# Mutating a minibinder against a NUMOD4 motif-containing HNH endonuclease

The target is a NUMOD4 motif-containing HNH endonuclease from Marinilabiliaceae.

Target sequence: MEIKENLPKTNLRQIFDEEWKEIPYTDFKYEVSNYGRIKSYCYKCHPKGKIIKLGNIKGYNSVNLKIEGEKKTLLIHKLVAEMFLSKENDSFDVVIHKDWNKLNNHVSNLEWCTRQISFDRSKPKLIKGRKKRGRIVTNSKLSQSDVGAIKDMLANGRKQKIIAQLFCVSEMQISRIKNKVSWTEV

Starting binder sequence: SEEEEREFERIIRILRSFQIDDDEVILDAFLDVLEEIAEDAESDEEFERYLERFFRSEEWRRYLEDLDENNREFYEDNANNALDFLREVRRQQ

Structure prediction before any mutation:
């Protein structure tokens, strides 16, 4: 599979094999390209359309469109797949990124699949993290100095919920530090 | 315990923060949360037992009740698939 280059930010650059389709429920105000760019015709100063900046949700590209007077957030990979890919059957509910790059929304990188296929390709994630648990992992979320500070806060009566928020970790990890389950060397 | 209930509430808050109705994003968020729990567990057996308690908890059930039917079924399937996968991995060890 060929991976296409990132698109430039300028609204004037053309891409030779870029195709545009109107997004039907937007009253012809927006188009999406096979590269995942969005063109808006809502701007008077851009009569040929303006390519608008994309947002990001959990690493995925998103866009806010005005639909029937309301702002709606849509995901780019879903839009591209809906406009440019055929579903082989109705059980295909999920659009995946074949190369695992959430920012590569070129149609050649997208595929409709079942929920089970999407889960099955992603499930090894649940066991690969296990290798980190055999010893204290000072480089992931907490250093040894962080654990020391957490122990001091616990000794001073700070609530575990507050400590977890301050260090961006789970309350379970704070509880394990309190009971010395995960950090016996500290 | 109160500590476990607070952790379950934290997990639910993370899941609620993904308010976009897209199956890839939902699965990615779900698996990220489970991966974090796995990092905190000392063994695969402890991780599996923790997930069994979480998926039987009142916090999980209340969260599922707040979802539309399609998303509820998807999260229930994801939970069952995760437990089944962990049990299969353990059997192969």
């Amino acid at each position: 599979m060929e991976i296409k280059e990132n698109l430039p930010k300028t609204n004037l650059r053309q891409i030779f094999d870029e195709e545009w389709k109107e997004i039907p429920y937007t009253d012809f105000k927006y188009e999406v390209s096979n590269y995942g760019r969005i063109k808006s015709y809502c701007y008077k100063c851009h009569p040929k359309g303006k390519i608008i900046k994309l947002g990001n949700i959990k690493g995925y590209n998103s866009v806010n469109l005005k639909i029937e007077g309301e702002k709606k957030t849509l995901l780019i990979h879903k839009l591209v797949a809906e406009m440019f890919l055929s579903k082989e059957n109705d059980s295909f509910d999920v659009v995946i990124h074949k190369d695992w790059n959430k920012l590569n929304n070129h149609v050649s990188n997208l595929e409709w699949c079942t929920r089970q296929i999407s889960f099955d390709r992603s499930k090894p994630k649940l066991i690969k993290g296990r290798k980190k648990r055999g010893r204290i992992v000072t480089n992931s979320k907490l250093s040894q100095s962080d654990v020391g500070a957490i122990k001091d806060m616990l000794a001073n009566g700070r609530k575990q919920k507050i400590i977890a928020q301050l260090f961006c970790v789970s309350e379970m990890q704070i509880s394990r530090i309190k009971n010395k389950v995960s950090w016996t060397e500290v | 315990s109160e500590e476990e209930e607070r952790e379950f509430e934290r997990i639910i808050r993370i899941l609620r923060s993904f308010q976009i109705d897209d199956d890839e994003v939902i699965l990615d968020a779900f698996l990220d949360v489970l991966e974090e729990i796995a990092e905190d567990a000392e063994s695969d057996e402890e991780f599996e037992r923790y997930l069994e308690r979480f998926f039987r908890s009142e916090e999980w059930r209340r969260y599922l009740e707040d979802l539309d039917e399609n998303n509820r079924e998807f999260y229930e399937d994801n939970a069952n698939n995760a437990l089944d996968f962990l049990r299969e991995v353990r059997r192969q060890q």

Every structure and effect reported here rests on a computer model's assessment of the predicted interface, not on measurement.

## Mutant 1: D44→R

The starting design is the first reference. Its D44, in helix 3, lies against target R130 and forms a salt bridge with it. Arginine here is expected to hurt greatly, and the binder can no longer be placed with confidence. The likely cause is that an attraction becomes a repulsion between positive side chains.

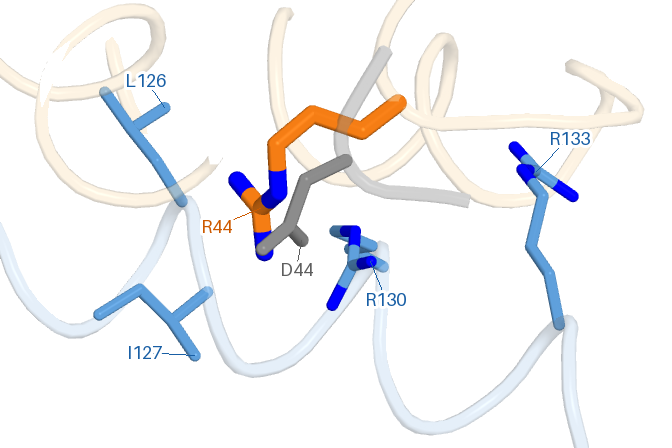
D44→R, with the old side chain in gray, the new one in orange, and target L126, I127, R130 and R133 in blue. Only one of the repeated predictions is pictured each time, with dashes for its possible hydrogen bonds; only those that persist from model to model count as bonds in the text.

## Mutant 2: A41→Q + A82→I

Binder A41, in a loop, grazes target R176, while A82 in helix 5 brushes target F119 and L126. The pair brings a large predicted loss and leaves no reliable bound arrangement. Either site may lack room for a larger side chain, but their effects cannot be separated.

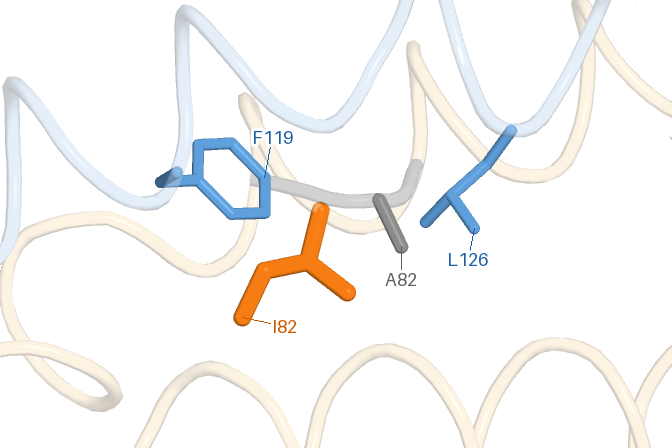
A82→I beside target F119 and L126.

## Mutant 3: R10→I + D32→E

Binder R10 in helix 1 just reaches target S170, and D32 in helix 2 forms salt bridges with target K58 and K125. Together the mutations are predicted to impair binding severely.

The binder shifts: I10 settles against target M153, L166 and F167, E32 pairs with target K102 instead, and D44 loses its bridge to target R130. The new hydrophobic contacts apparently do not repay the disrupted charge pairing.

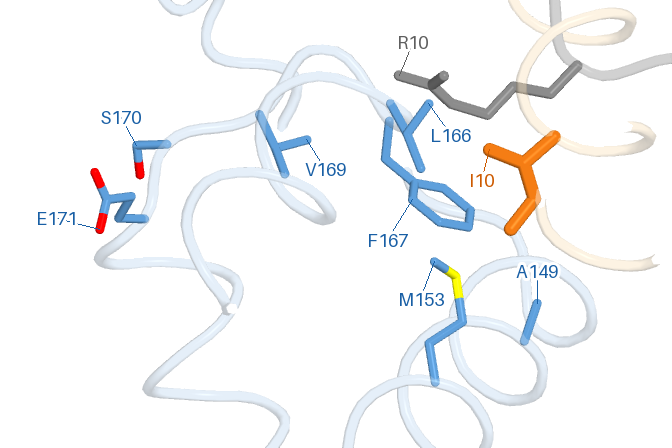
R10→I with target residues including M153, L166, F167 and S170.

## Mutant 4: L31→F

Binder L31 in helix 2 rests on target S122 and L126. Phenylalanine leaves predicted binding about the same and is not adopted.

The ring keeps both contacts and adds target F119 and K123. Elsewhere, binder N71 and F74 gain contacts, while binder D22, D32 and N81 lose polar links. Broader packing may simply offset those losses.

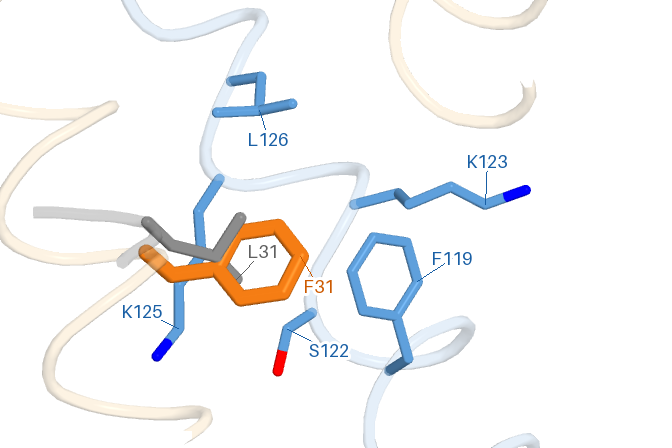
L31→F among target F119, S122, K123, K125 and L126.

## Mutant 5: F85→L

In helix 5, binder F85 nestles against target K123, P124, L126 and I127. A large predicted loss follows the change to leucine, and the complex becomes uncertain. Although still hydrophobic, leucine probably cannot cover this patch as a broad, flat ring does.

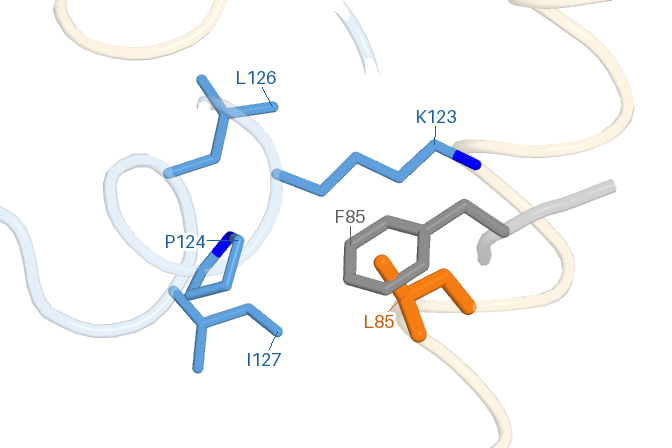
F85→L facing target K123, P124, L126 and I127.

## Mutant 6: F74→W + Q92→E

Both positions lie in binder helix 5, where F74 leans on target R115 and Q92 has no lasting partner on the target. The pair is expected to help, and this mutant becomes the reference.

W74 still lies against R115, E92 stays free of the target, and binder N81 loses its hydrogen bond to target Q116. The larger, electron-rich indole may suit arginine better, and added negative charge may complement this basic surface. Neither mutation can be credited alone.

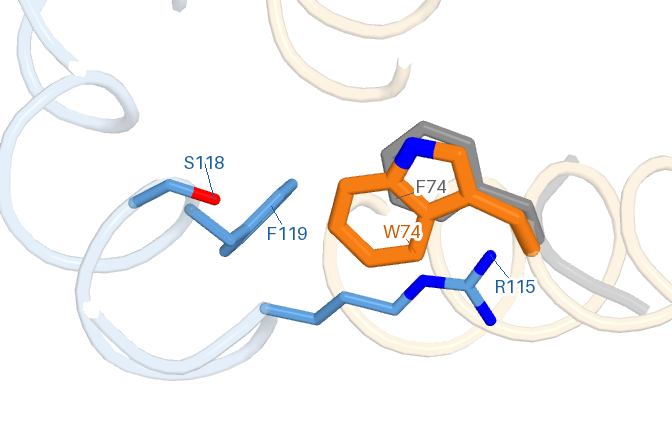
F74→W near target R115, S118 and F119.

## Mutant 7: L27→N + A82→F

Binder L27 in helix 2 sits against target S118 and F119, and A82 lightly touches target F119 and L126. This combination is expected to hurt badly, with no dependable placement of the binder. Asparagine plausibly spoils a hydrophobic contact, while phenylalanine may crowd the same region.

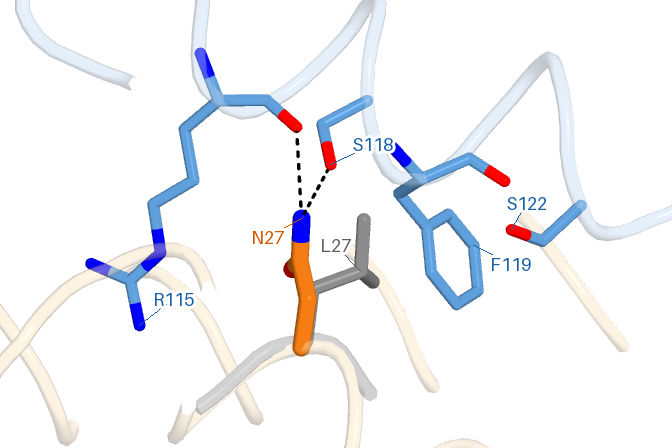
L27→N with target R115, S118, F119 and S122.

## Mutant 8: N70→S

Binder N70 in helix 5 hydrogen-bonds to target R115. Serine is predicted to impair binding sharply, and no convincing complex emerges. It is also polar, but may be too short to meet the arginine as the amide does.

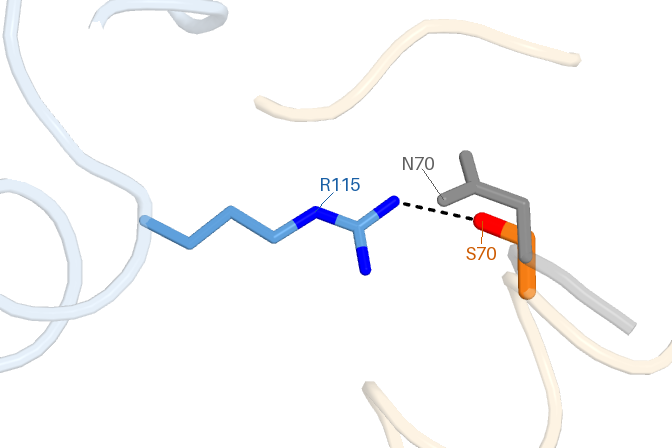
N70→S next to target R115.

## Mutant 9: D23→P + D32→E

Early in helix 2, binder D23 touches target V94 and pairs with target R115, despite the like charge of target D93 nearby. Binder D32 bridges target K58 and K125. The result is a plain predicted loss.

P23 retains only the V94 contact, E32 has no stable target partner, and binder N70 loses its bond to R115. A backbone hydrogen bond gained between binder D40 and target R176 seems too little to replace the salt bridges.

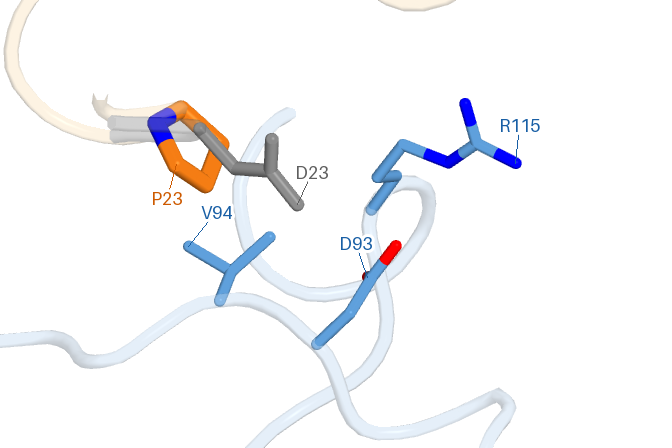
D23→P near target D93, V94 and R115.

## Mutant 10: S43→D

Binder S43, in the loop before helix 3, makes no persistent contact with the target. Aspartate is expected to hurt greatly, leaving the binding mode unresolved. The contacts do not explain this result.

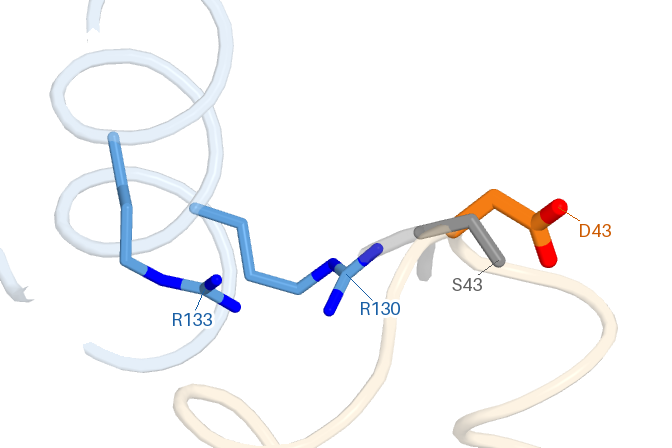
S43→D with target R130 and R133.

## Mutant 11: F85→Y

In the reference, binder F85 lies against target K123, L126 and I127. Adding a hydroxyl produces a large predicted loss.

Y85 keeps K123 and I127 but trades L126 for target P124, while binder N81 regains its bond to target Q116. Taken with the leucine mutant, this suggests that the patch needs both the shape and the nonpolar edge of phenylalanine.

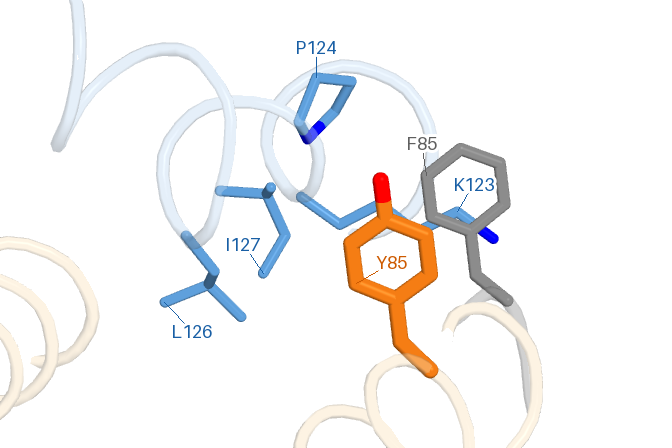
F85→Y against target K123, P124, L126 and I127.

## Mutant 12: F47→L + A82→N

Binder F47 in helix 3 skims target L126, as does A82, which also brushes target F119. The mutations are predicted to impair binding heavily, and the binder finds no trustworthy position. Its own packing may be disturbed. Each larger residue tried at position 82 accompanies a loss, though always alongside another mutation.

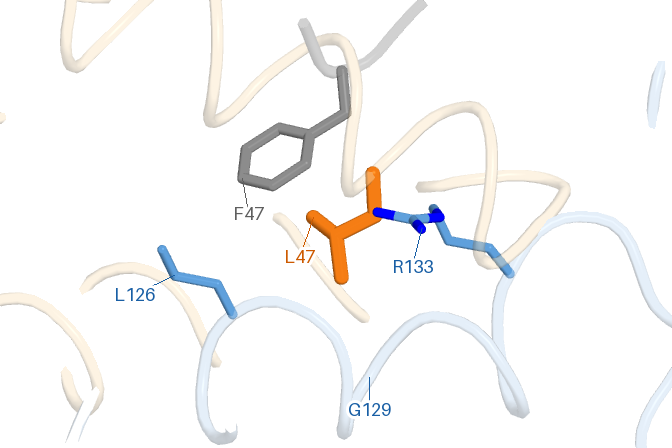
F47→L, laid onto the earlier design's pose, with target L126, G129 and R133.

## Mutant 13: R10→D

In the current reference, binder R10 in helix 1 has no consistent target contact. Reversing its charge is predicted to improve binding, and the mutant becomes the reference, retaining W74 and E92.

D10 forms a salt bridge with target K178 and hydrogen bonds with target S175 and N179. Its neighbours engage too: binder I11 meets target M172, while binder R13 pairs with target E171 and binder I14 rests against that glutamate. Binder I20 lets go of target T73. A short carboxylate probably suits a site where arginine would face a like charge, helping helix 1 to dock.

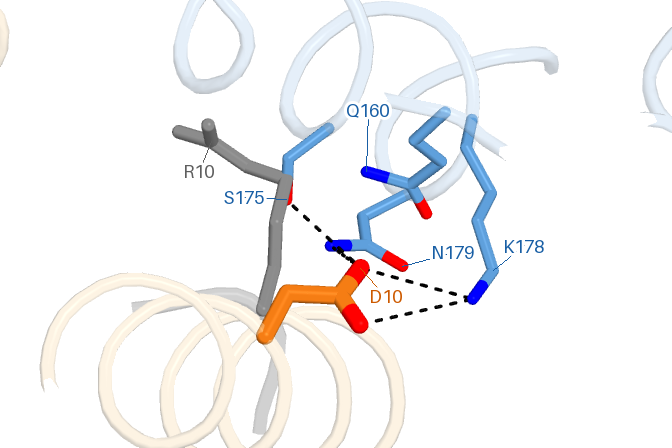
R10→D, with the old binder laid onto the new pose, beside target Q160, S175, K178 and N179.

## Mutant 14: D21→P + N78→Y

Binder D21, in the loop before helix 2, holds no regular target contact, and N78 in helix 5 only grazes target F119. The predicted loss is large.

P21 remains unengaged, while Y78 presses against target R115 and F119. Binder D23 loses its salt bridge to R115, and backbone hydrogen bonds vanish between binder N70 and R115 and between binder E24 and target H97. The ring may disturb the arginine, or proline may distort the loop.

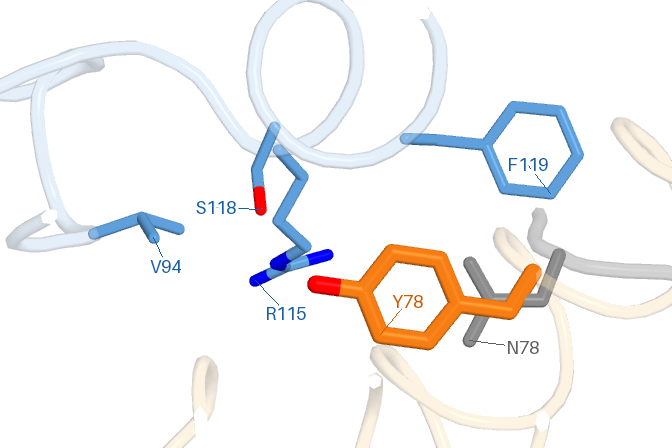
N78→Y among target V94, R115, S118 and F119.

## Mutant 15: F18→D + Q93→Y

Binder F18, in a loop, lies along target K58, and the terminal Q93 just touches target R130. Changing both is expected to hurt severely, and the predicted complex is unreliable. Aspartate may be a poor substitute for a ring against the lysine's hydrocarbon stem, though tyrosine could also contribute.

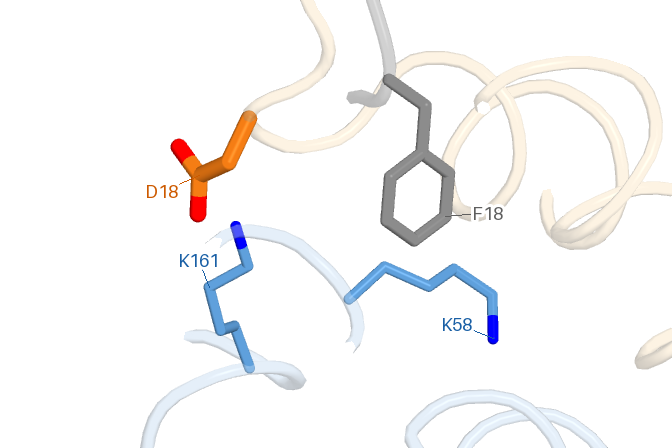
F18→D, laid onto the earlier design's pose, with target K58 and K161.

## Mutant 16: R16→E

Binder R16 in helix 1 has no sustained contact with the target. Glutamate brings a large predicted loss and no credible docking. The interface contacts offer no explanation, but the benefit of charge reversal at position 10 evidently does not extend here.

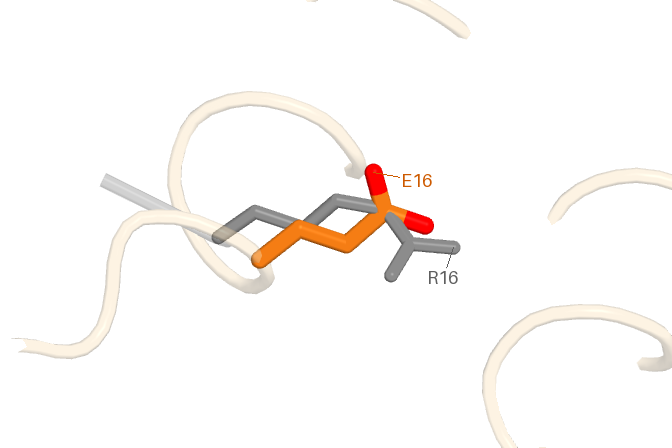
R16→E, laid onto the earlier design's pose, with no target residue close enough to draw.

## Mutant 17: N70→E

Binder N70 now holds target R115 through both side-chain and backbone hydrogen bonds. Glutamate is predicted to impair binding greatly.

Despite its complementary charge, E70 scarcely reaches R115. Contacts of binder residues 22 to 24 also rearrange, with D22 exchanging its hydrogen bond to target H77 for a salt bridge to target K78. Since serine also fares poorly, asparagine's particular geometry probably matters more than polarity or charge.

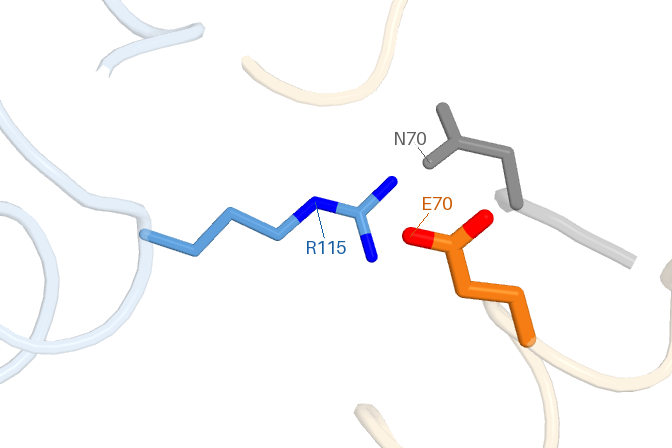
N70→E beside target R115.

## Mutant 18: V33→I + N78→D

Binder V33 in helix 2 makes glancing contact with target M172, as binder N78 does with target F119. These modest substitutions are expected to hurt greatly, leaving the binder's position in doubt. Such faint contacts do not reveal why, or which mutation is responsible.

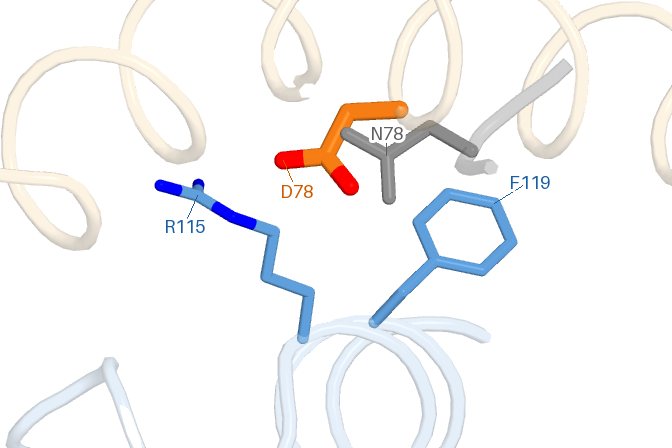
N78→D near target R115 and F119.

## The design with R10→D + F74→W + Q92→E

Mutant 13 is the best design overall, with a confidently modelled interface and a large predicted gain over the start.

Final binder sequence: SEEEEREFEDIIRILRSFQIDDDEVILDAFLDVLEEIAEDAESDEEFERYLERFFRSEEWRRYLEDLDENNREWYEDNANNALDFLREVRREQ

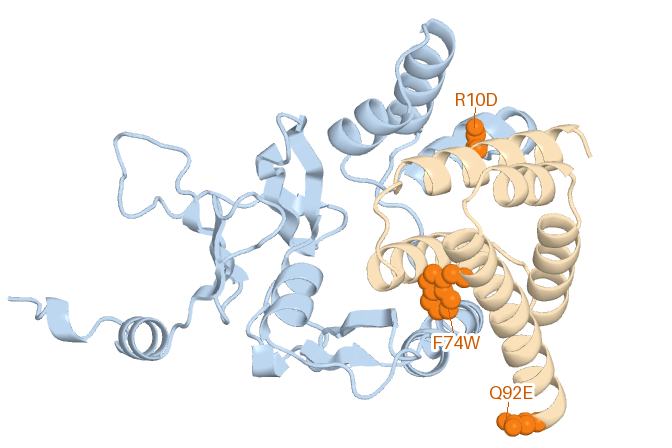
The whole final complex, with the target in pale blue, the binder in pale orange and the side chains that differ from the start as orange spheres.

## What this target wants from a binder

The predictions favor acidic side chains placed precisely against the target's basic ones. Binder D10 meets target K178, D28 and D32 share target K58 and K125, and D44 pairs with target R130 and R133. Around target R115, they favor a combination of the binder's D23 carboxylate, N70 amide and W74 ring, although tryptophan's advantage is seen only together with E92.

Nonpolar packing supports these polar links. Binder L27, L31 and F85 cover the target helix from S118 to I127, with phenylalanine tolerated at position 31 and preferred over leucine or tyrosine at 85. Binder F18 lies along target K58, and binder I11 and I14 meet target M172.

The predictions argue against a positive charge at binder position 44, serine or glutamate at 70, and acids added indiscriminately, as at 16 and 43. More tentatively, because the evidence comes from paired mutations, they disfavor lengthening binder D32, enlarging A82 or replacing N78. New packing appears to offer little when it costs established salt bridges and hydrogen bonds.